The target was a bacterial NAD(P)H-binding protein, or possibly one domain of it: MTIAVTAVTGQLGGAIAEALIAMNTGETIIGLARSPAKAKELGIDVRPGDYDDAGQLRASLAGVDTLLLVSGMAAPEDRIGQHRNVINAAKAAGVKKIVYTSVQGAEQGTAFSPIIQSNRQTEADVRDSGLDWVIGRNGIYIEPDVEYIDSYRKARRDRQLRRRWTLRLYHPS

The starting design was a nanobody of 113 residues: EVQLVESGGGVVQPGGSLRLSCVASRIDFGSHATAWYRQTPGNQRDWLATISRYRYIFYADSVKGRFTVSRDNAKNTVYLQMNSLRPEDTALYYCRDQKKGYWGQGTLVTVSS

A model of the two together, with the target as the first chain:
Amino acid sequence: MTIAVTAVTGQLGGAIAEALIAMNTGETIIGLARSPAKAKELGIDVRPGDYDDAGQLRASLAGVDTLLLVSGMAAPEDRIGQHRNVINAAKAAGVKKIVYTSVQGAEQGTAFSPIIQSNRQTEADVRDSGLDWVIGRNGIYIEPDVEYIDSYRKARRDRQLRRRWTLRLYHPS
Amino acid sequence: EVQLVESGGGVVQPGGSLRLSCVASRIDFGSHATAWYRQTPGNQRDWLATISRYRYIFYADSVKGRFTVSRDNAKNTVYLQMNSLRPEDTALYYCRDQKKGYWGQGTLVTVSS
């Protein structure tokens, strides 16, 4: 079984990839990055993964069973299209399962609402993809809890594969 | 020439606590992920937790809620705080640098019932 992690040059994507590698579960871990050379230190196969290049994405997802889609860093209004490119490429490449790192928060009435709204659209696009899915909603916290990524990897299919999870950021005292 | 040295192991009763340290030379923990593992005789090393260079932390289900990883960049040290220890936590504990794959020599934890 092959697991791909997107955006592995970013903080969250890199951290997820490193944790999966450390788990050493016998599964093949690959990364996607806009500039794969910048992620060479991960010591895994890192393939081109520019969210704006659908053909590149499809080629890079060949042989992938599970995709961990890490939310992009683009402006909220541009993220939806970028994520759709990745979702559609995953479908075309024969990916079976998508895990999406979404965000907790109010869809209206806060300064974060535009980001939350864009993530909710990507959640809908993932649900509508026809693939198995898990959706993790990461929080922005003073003391964030780390949702156990291994649990997402092991999660069995259910009628509603939606999951909530909180990313813990450790802050030194 | 890179060295990782674990310390803080010992003998404790069930329910006790220990804090392990991993000190590095010639490698900067703030620049790479560090992971904790443990090993019982005749078994593979089991992954316990990983702290990324940006301090994202991931735990194995077996230790989540009982063990906590932290890092002090000024001392180039990664810690494993172990609470609510059980006899099955008896093992040799290792830290590992995830970039170059260096291992420490291990520190023994014995939880005697």
């Amino acid at each position: 079984m092959t697991i791909a992690v997107t955006a592995v040059t970013g903080q969250l994507g890199g951290a997820i990839a490193e944790a999966l590698i450390a788990m050493n579960t016998g599964e093949t871990i690959i990364g996607l990055a806009r500039s794969p050379a910048k992620a060479k230190e991960l010591g895994i196969d890192v393939r081109p993964g520019d969210y704006d290049d659908a053909g590149q994405l499809r080629a890079s997802l060949a042989g992938v069973d599970t995709l961990l889609l890490v939310s992009g860093m683009a402006a909220p209004e541009d993220r939806i299209g970028q994520h759709r490119n990745v979702i559609n490429a995953a479908k075309a490449a024969g990916v079976k399962k998508i895990v999406y790192t979404s965000v907790q928060g109010a869809e209206q009435g806060t300064a974060f609402s535009p980001i939350i709204q864009s993530n909710r659209q990507t959640e809908a696009d993932v649900r509508d993809s026809g693939l198995d899915w898990v959706i993790g909603r990461n929080g922005i916290y003073i003391e964030p809890d780390v949702e156990y990524i291994d649990s997402y990897r092991k999660a069995r299919r259910d009628r509603q594969l939606r999951r909530r999870w909180t990313l813990r950021l450790y802050h030194p005292s | 020439e890179v060295q990782l040295v674990e310390s803080g192991g010992g003998v404790v009763q069930p329910g006790g606590s220990l804090r392990l340290s991993c000190v590095a030379s010639r490698i900067d923990f703030g620049s790479h992920a560090t992971a904790w593992y443990r090993q019982t005789p005749g078994n593979q090393r089991d992954w316990l937790a990983t702290i990324s260079r940006y301090r994202y932390i991931f735990y194995a289900d077996s230790v989540k809620g009982r063990f906590t990883v932290s890092r002090d960049n000024a001392k180039n040290t990664v810690y494993l705080q172990m609470n609510s220890l059980r006899p099955e936590d008896t093992a040799l504990y290792y830290c590992r640098d995830q970039k170059k794959g260096y291992w420490g020599q291990g520190t023994l934890v014995t939880v005697s019932s």

Residues are numbered sequentially along each chain, not by an antibody scheme. All structures were computed, and each outcome came from comparing predicted interfaces rather than from measurement.

The site centred on a helical, alanine-rich stretch of the target. From the binder's second complementarity-determining region (CDR2), Tyr54, Tyr56 and Phe58 lay along target residues Gln11 to Ala19, while framework residues Tyr37 and Trp47 covered Ala22. Binder Arg53 and Lys99 formed salt bridges with target Glu41.

## Candidate 1: Y59V

Y59V replaced CDR2 Tyr59, which had no persistent contact with the target, with a smaller, branched residue. The predicted outcome was a gain of affinity, and the substitution was carried forward. Val59 made no persistent contact either, and binder Lys99 stopped packing against target Glu41, so the contacts did not explain the gain.

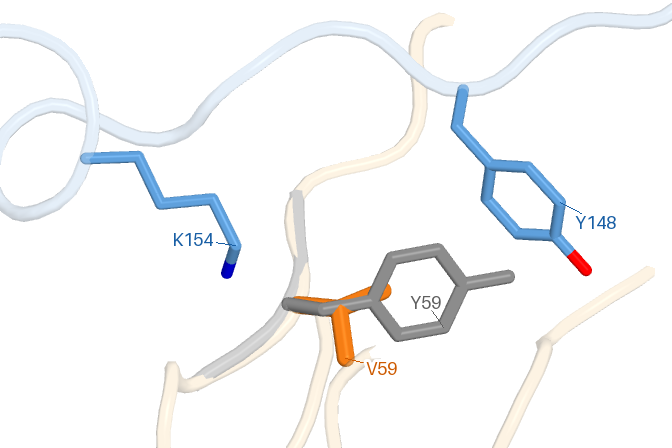
Y59V with the old binder laid onto the new pose, showing the old side chain in gray, the new one in orange, and target Tyr148 and Lys154 in blue. Each close-up shows one of several predicted models, with close polar atoms joined by dashes; the discussion ignores those that don't recur across predictions.

## Candidate 2: Y54A, R55G, Y56I

Three consecutive CDR2 side chains were reduced in size. Tyr54 had rested against target Gln11, Arg55 had grazed Leu169 and His171, and Tyr56 had covered Gln11, Leu12 and Ala15. The variant was predicted to bind far worse than the best design so far and was discarded. It could not be placed reliably on the target. Losing two aromatic rings from the helix was a plausible cause, although the three effects could not be separated.

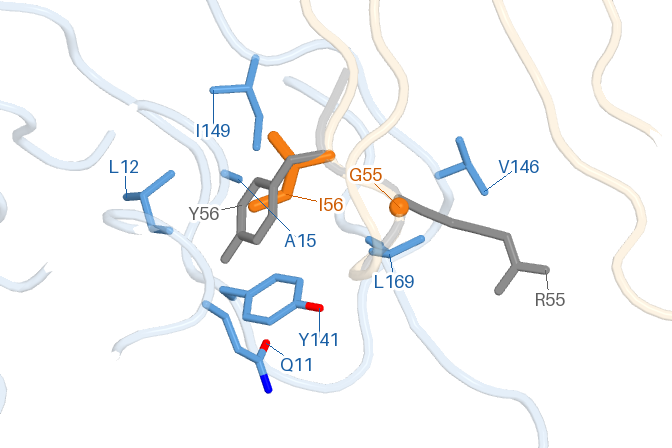
Y56I and R55G laid onto the earlier design's pose, with target residues including Gln11, Leu12, Ala15 and Leu169.

## Candidate 3: Y54G

Y54G removed only the side chain that lay against target Gln11. Modelled binding dropped, and the tyrosine was kept. Gly54 had no lasting contact, and the binder shifted, bringing its Tyr37 against target Ala22. That contact apparently did not make up for the missing ring.

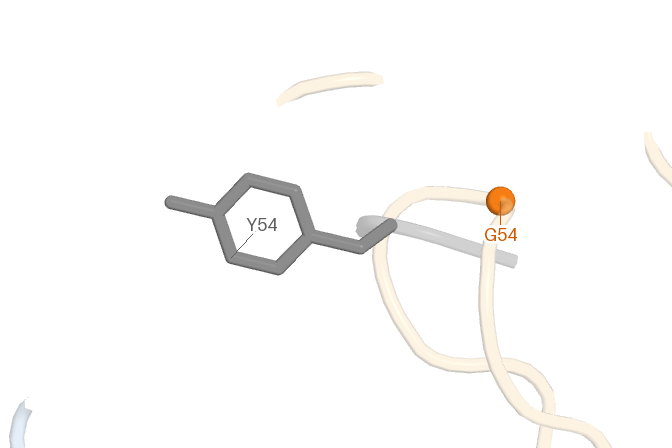
Y54G with the old binder laid onto the new pose and no target residue close enough to draw.

## Candidate 4: Y54N

Y54N exchanged the same ring for a short amide, a group that can in principle hydrogen-bond with a glutamine such as target Gln11. The substitution was predicted to weaken binding greatly and was not retained. No dependable pose emerged. Asparagine probably could not reproduce the broad packing surface of tyrosine, but the contacts did not show why it fared worse than glycine.

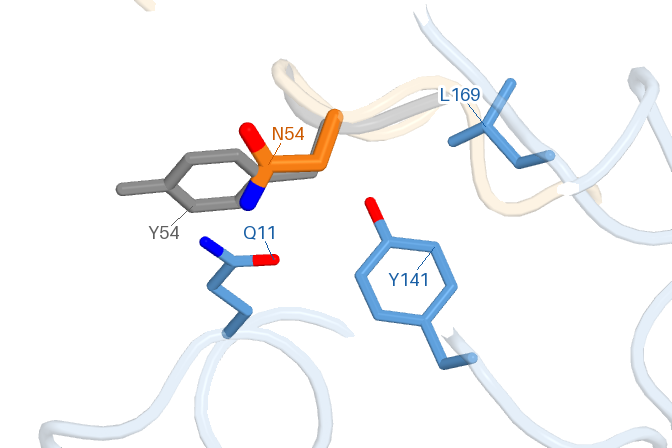
Y54N laid onto the earlier design's pose, with target Gln11, Tyr141 and Leu169.

## Candidate 5: Y54R

Y54R put a long, positively charged side chain in place of the ring beside target Gln11. With it, the modelled complex seemed far more loosely bound, and Tyr54 again stayed. The pose was too uncertain to assign contacts. Bulk alone appeared insufficient, perhaps because a flexible arginine packs less readily than a rigid ring.

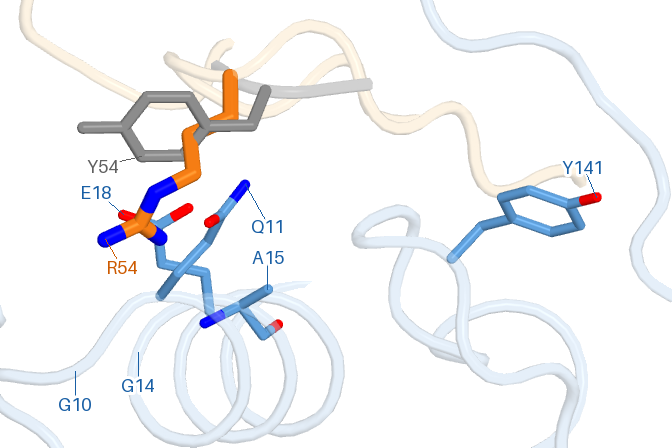
Y54R with target residues including Gln11, Gly14, Ala15 and Glu18.

## Candidate 6: A33V, Y54F, F58T

This candidate enlarged CDR1 Ala33, which touched target Glu18, and removed the hydroxyl of Tyr54 beside Gln11. It also put threonine in place of Phe58, which covered target Ala15, Ile16 and Ala19. The predicted outcome was a large loss of affinity, and the set was dropped. No reliable pose was found. A small polar residue would be expected to cover that nonpolar patch poorly, but either of the other substitutions could have contributed.

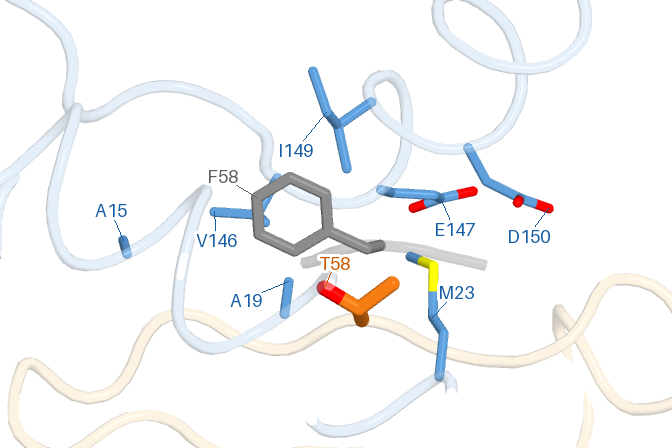
F58T with target residues including Ala15, Ala19, Val146 and Ile149.

## Candidate 7: F29L

F29L replaced CDR1 Phe29, which had no stable target contact, with a smaller hydrophobic residue. The variant was predicted to bind better and, carrying Y59V as well, became the best design so far. Leu29 also lacked a stable contact, but the pose moved. Binder Phe58 gained packing against target Trp165, while binder Lys64 met Thr166 and came near the like-charged Arg168. The benefit was probably indirect, perhaps arising from a change in how CDR1 settled.

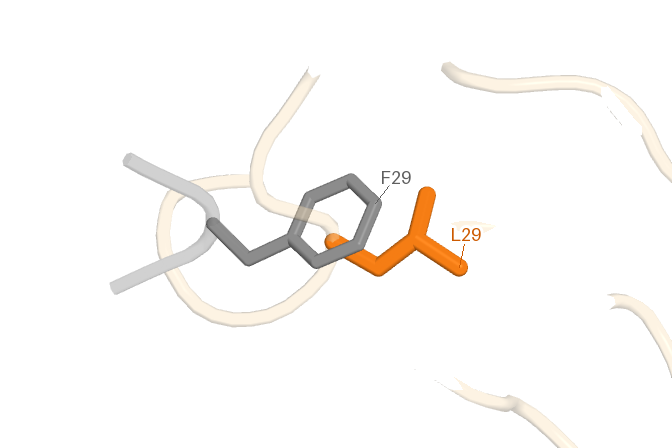
F29L, with no target residue near enough to be drawn.

## Candidate 8: Y54R

Y54R was tried again, now in the design containing Leu29, where Tyr54 still leaned on target Gln11. Computed binding fell sharply, and the substitution was set aside. As before, the binder had no well-defined placement, suggesting that the preference for tyrosine had survived the shift in pose.

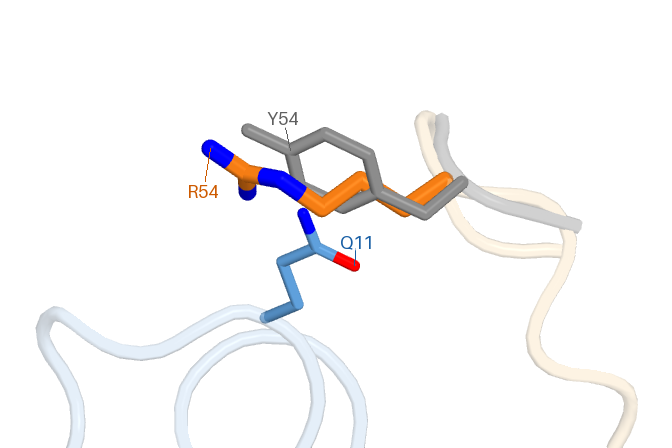
Y54R laid onto the earlier design's pose, with target Gln11.

## Candidate 9: A33M

A33M lengthened the methyl side chain that sat against target Glu18. It was predicted to weaken binding severely, so alanine was kept. New contacts could not be assigned with confidence. Position 33 probably lay too close to the helix to accommodate methionine, a reading also consistent with the earlier set containing A33V.

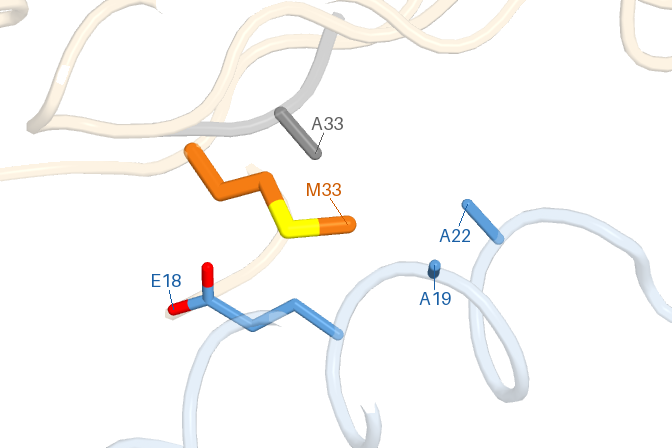
A33M with target Glu18, Ala19 and Ala22.

## Candidate 10: F58V

F58V removed a ring that by then contacted target Ala15, Ile16, Ala19, Trp165 and Leu167. With valine, the modelled complex seemed much more loosely bound, and the candidate was discarded. Its pose was unresolved. Hydrophobic character alone was apparently not enough: valine, like the threonine tried earlier, probably lacked the reach to span this patch.

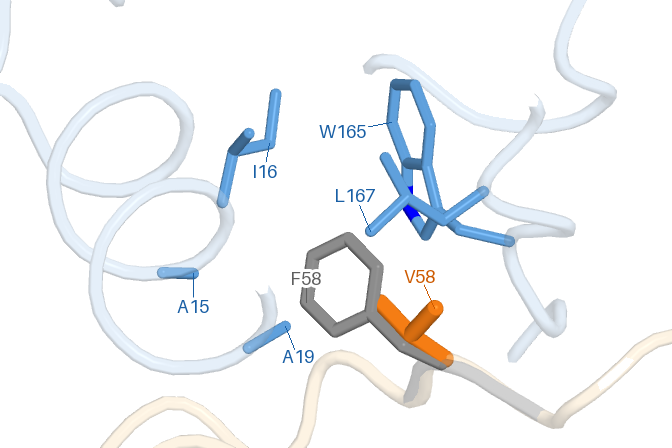
F58V laid onto the earlier design's pose, with target Ala15, Ile16, Ala19, Trp165 and Leu167.

## Candidate 11: A33L, Y54A, R55D

These substitutions enlarged Ala33 beside target Glu18, truncated Tyr54 beside Gln11, and reversed the charge of Arg55, which only brushed target Arg162. The predicted outcome was a large loss of affinity, and none was carried forward. No trustworthy pose was obtained. Crowding at position 33 and loss of the ring at 54 were both plausible causes, leaving the effect of the aspartate unknown.

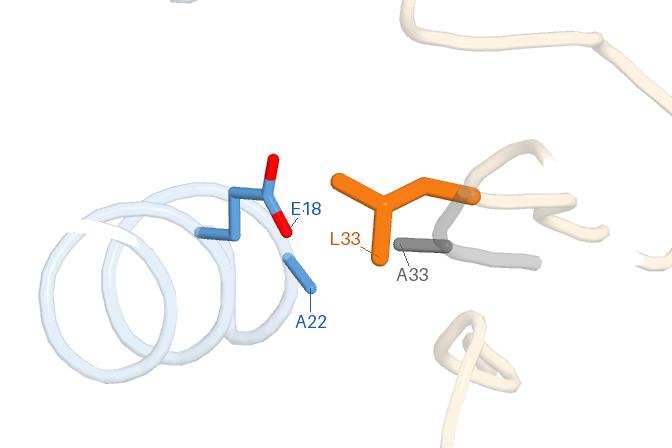
A33L with target Glu18 and Ala22.

## Candidate 12: A33K, Y54N, Q98M

Binder Ala33, Tyr54 and CDR3 Gln98 had touched target Glu18, Gln11 and Ala22, respectively. With lysine, asparagine and methionine in their places, the variant was predicted to bind far worse and was dropped. It had no clear binding position. Any attraction between Lys33 and target Glu18 apparently failed to rescue the set. Because Y54N alone had been very damaging earlier, little could be inferred about Q98M.

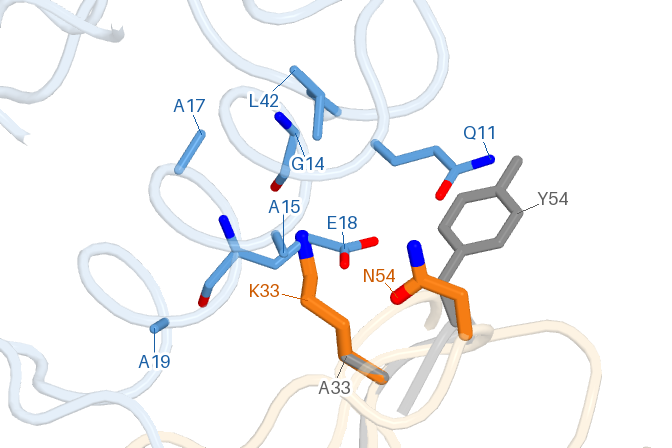
Y54N and A33K laid onto the earlier design's pose, with target residues including Gln11, Ala15, Glu18 and Ala19.

## Candidate 13: I57L

I57L moved the branch point of CDR2 Ile57, which packed against target Arg164 and shared a backbone hydrogen bond with Trp165. Modelled binding held roughly steady, and the best design so far was unchanged. In a shifted pose, Leu57 only skimmed target Arg163, Arg164 and Trp165, and binder Lys64 no longer lay near Arg168. The isoleucine contacts may have mattered little, or reduced charge repulsion may have offset their loss.

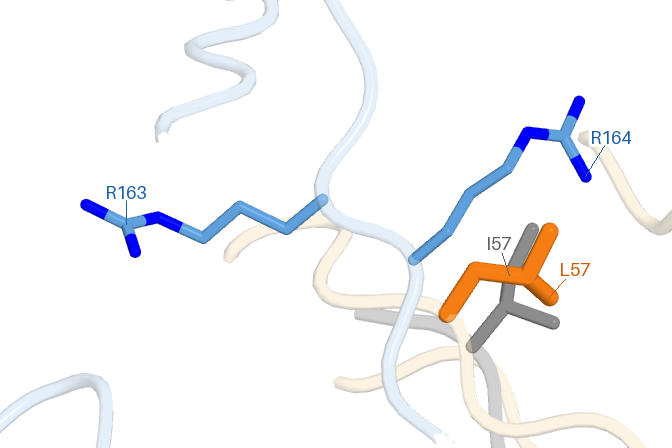
I57L with target Arg163 and Arg164.

## Candidate 14: I57D

I57D introduced a negative charge where isoleucine had met target Arg164 and Trp165. It had essentially no effect on predicted binding and was not adopted. Asp57 formed a salt bridge with Arg164 and backbone hydrogen bonds with Arg163 and Trp165. Binder Val59 also gained a backbone hydrogen bond with Trp165, and binder Asp61 paired with target Arg168, which was no longer close to Lys64. These additions brought no net benefit, possibly because polar groups must give up favorable interactions with water in order to pair.

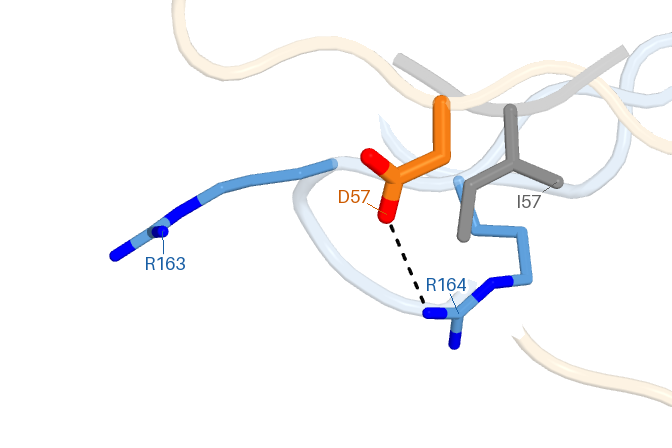
I57D with target Arg163 and Arg164.

## Candidate 15: H32S, I57V, Q98F

One residue changed in each CDR. His32, which became serine, had no consistent target contact. Ile57, which became valine, had engaged target Arg164 and Trp165, and Gln98, which became phenylalanine, had touched Ala22. With these substitutions, the modelled complex seemed more tightly bound, and all three were kept.

The pose shifted, and Phe98 lay against target Glu18, Ile21 and Leu42. Val57 met target Arg168, while Ser32 had no consistent partner. Binder Phe58 lost its contact with Trp165, as did Lys64 with Thr166. Covering nonpolar Ile21 and Leu42 with a ring was a plausible source of the gain, but no candidate isolated Q98F, so the credit belonged to the set.

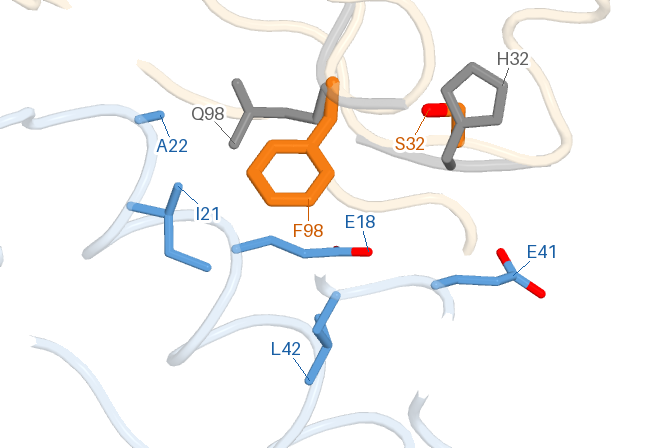
Q98F and H32S with the old binder laid onto the new pose, showing target Glu18, Ile21, Ala22, Glu41 and Leu42.

## The resulting design

The best design overall carried F29L, H32S, I57V, Y59V and Q98F: EVQLVESGGGVVQPGGSLRLSCVASRIDLGSSATAWYRQTPGNQRDWLATISRYRYVFVADSVKGRFTVSRDNAKNTVYLQMNSLRPEDTALYYCRDFKKGYWGQGTLVTVSS

It was predicted to bind far better than the starting design, although its interface was modelled with only moderate confidence.

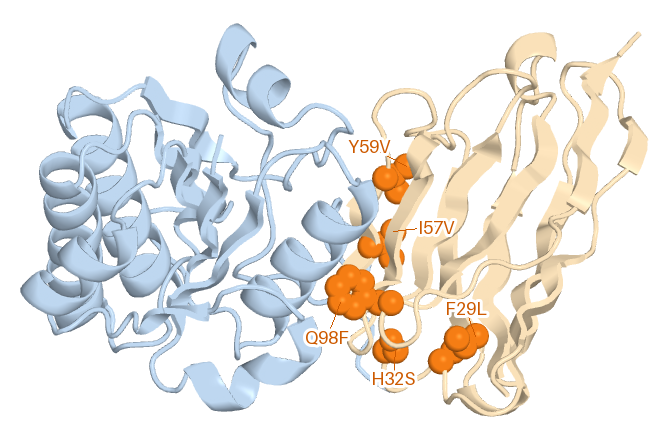
The whole final complex, with the target in pale blue, the binder in pale orange and side chains that differ from the start as orange spheres.

The predictions favored aromatic side chains against the target helix, with a small residue where space seemed tight. Single substitutions supported binder Tyr54 against Gln11, Phe58 over Ala15, Ile16 and Ala19, and Ala33 beside Glu18. Tyr56 and Phe98 fitted the same pattern, although those positions were changed only in combinations. Binder Tyr37, Trp47, Thr50 and Ser52 completed the cover of the helix, while Arg53 paired with target Glu18 and Glu41, and Lys99 with Glu41. None of those six was varied.

Smaller aliphatic residues were favored at binder positions 29 and 59, probably through indirect effects. Position 57 was tolerant, and extra polar contacts with the target's arginine-rich loop gave no predicted advantage. The changes the predictions most clearly disfavored were enlarging Ala33, shrinking Phe58 and replacing Tyr54 with a nonaromatic residue.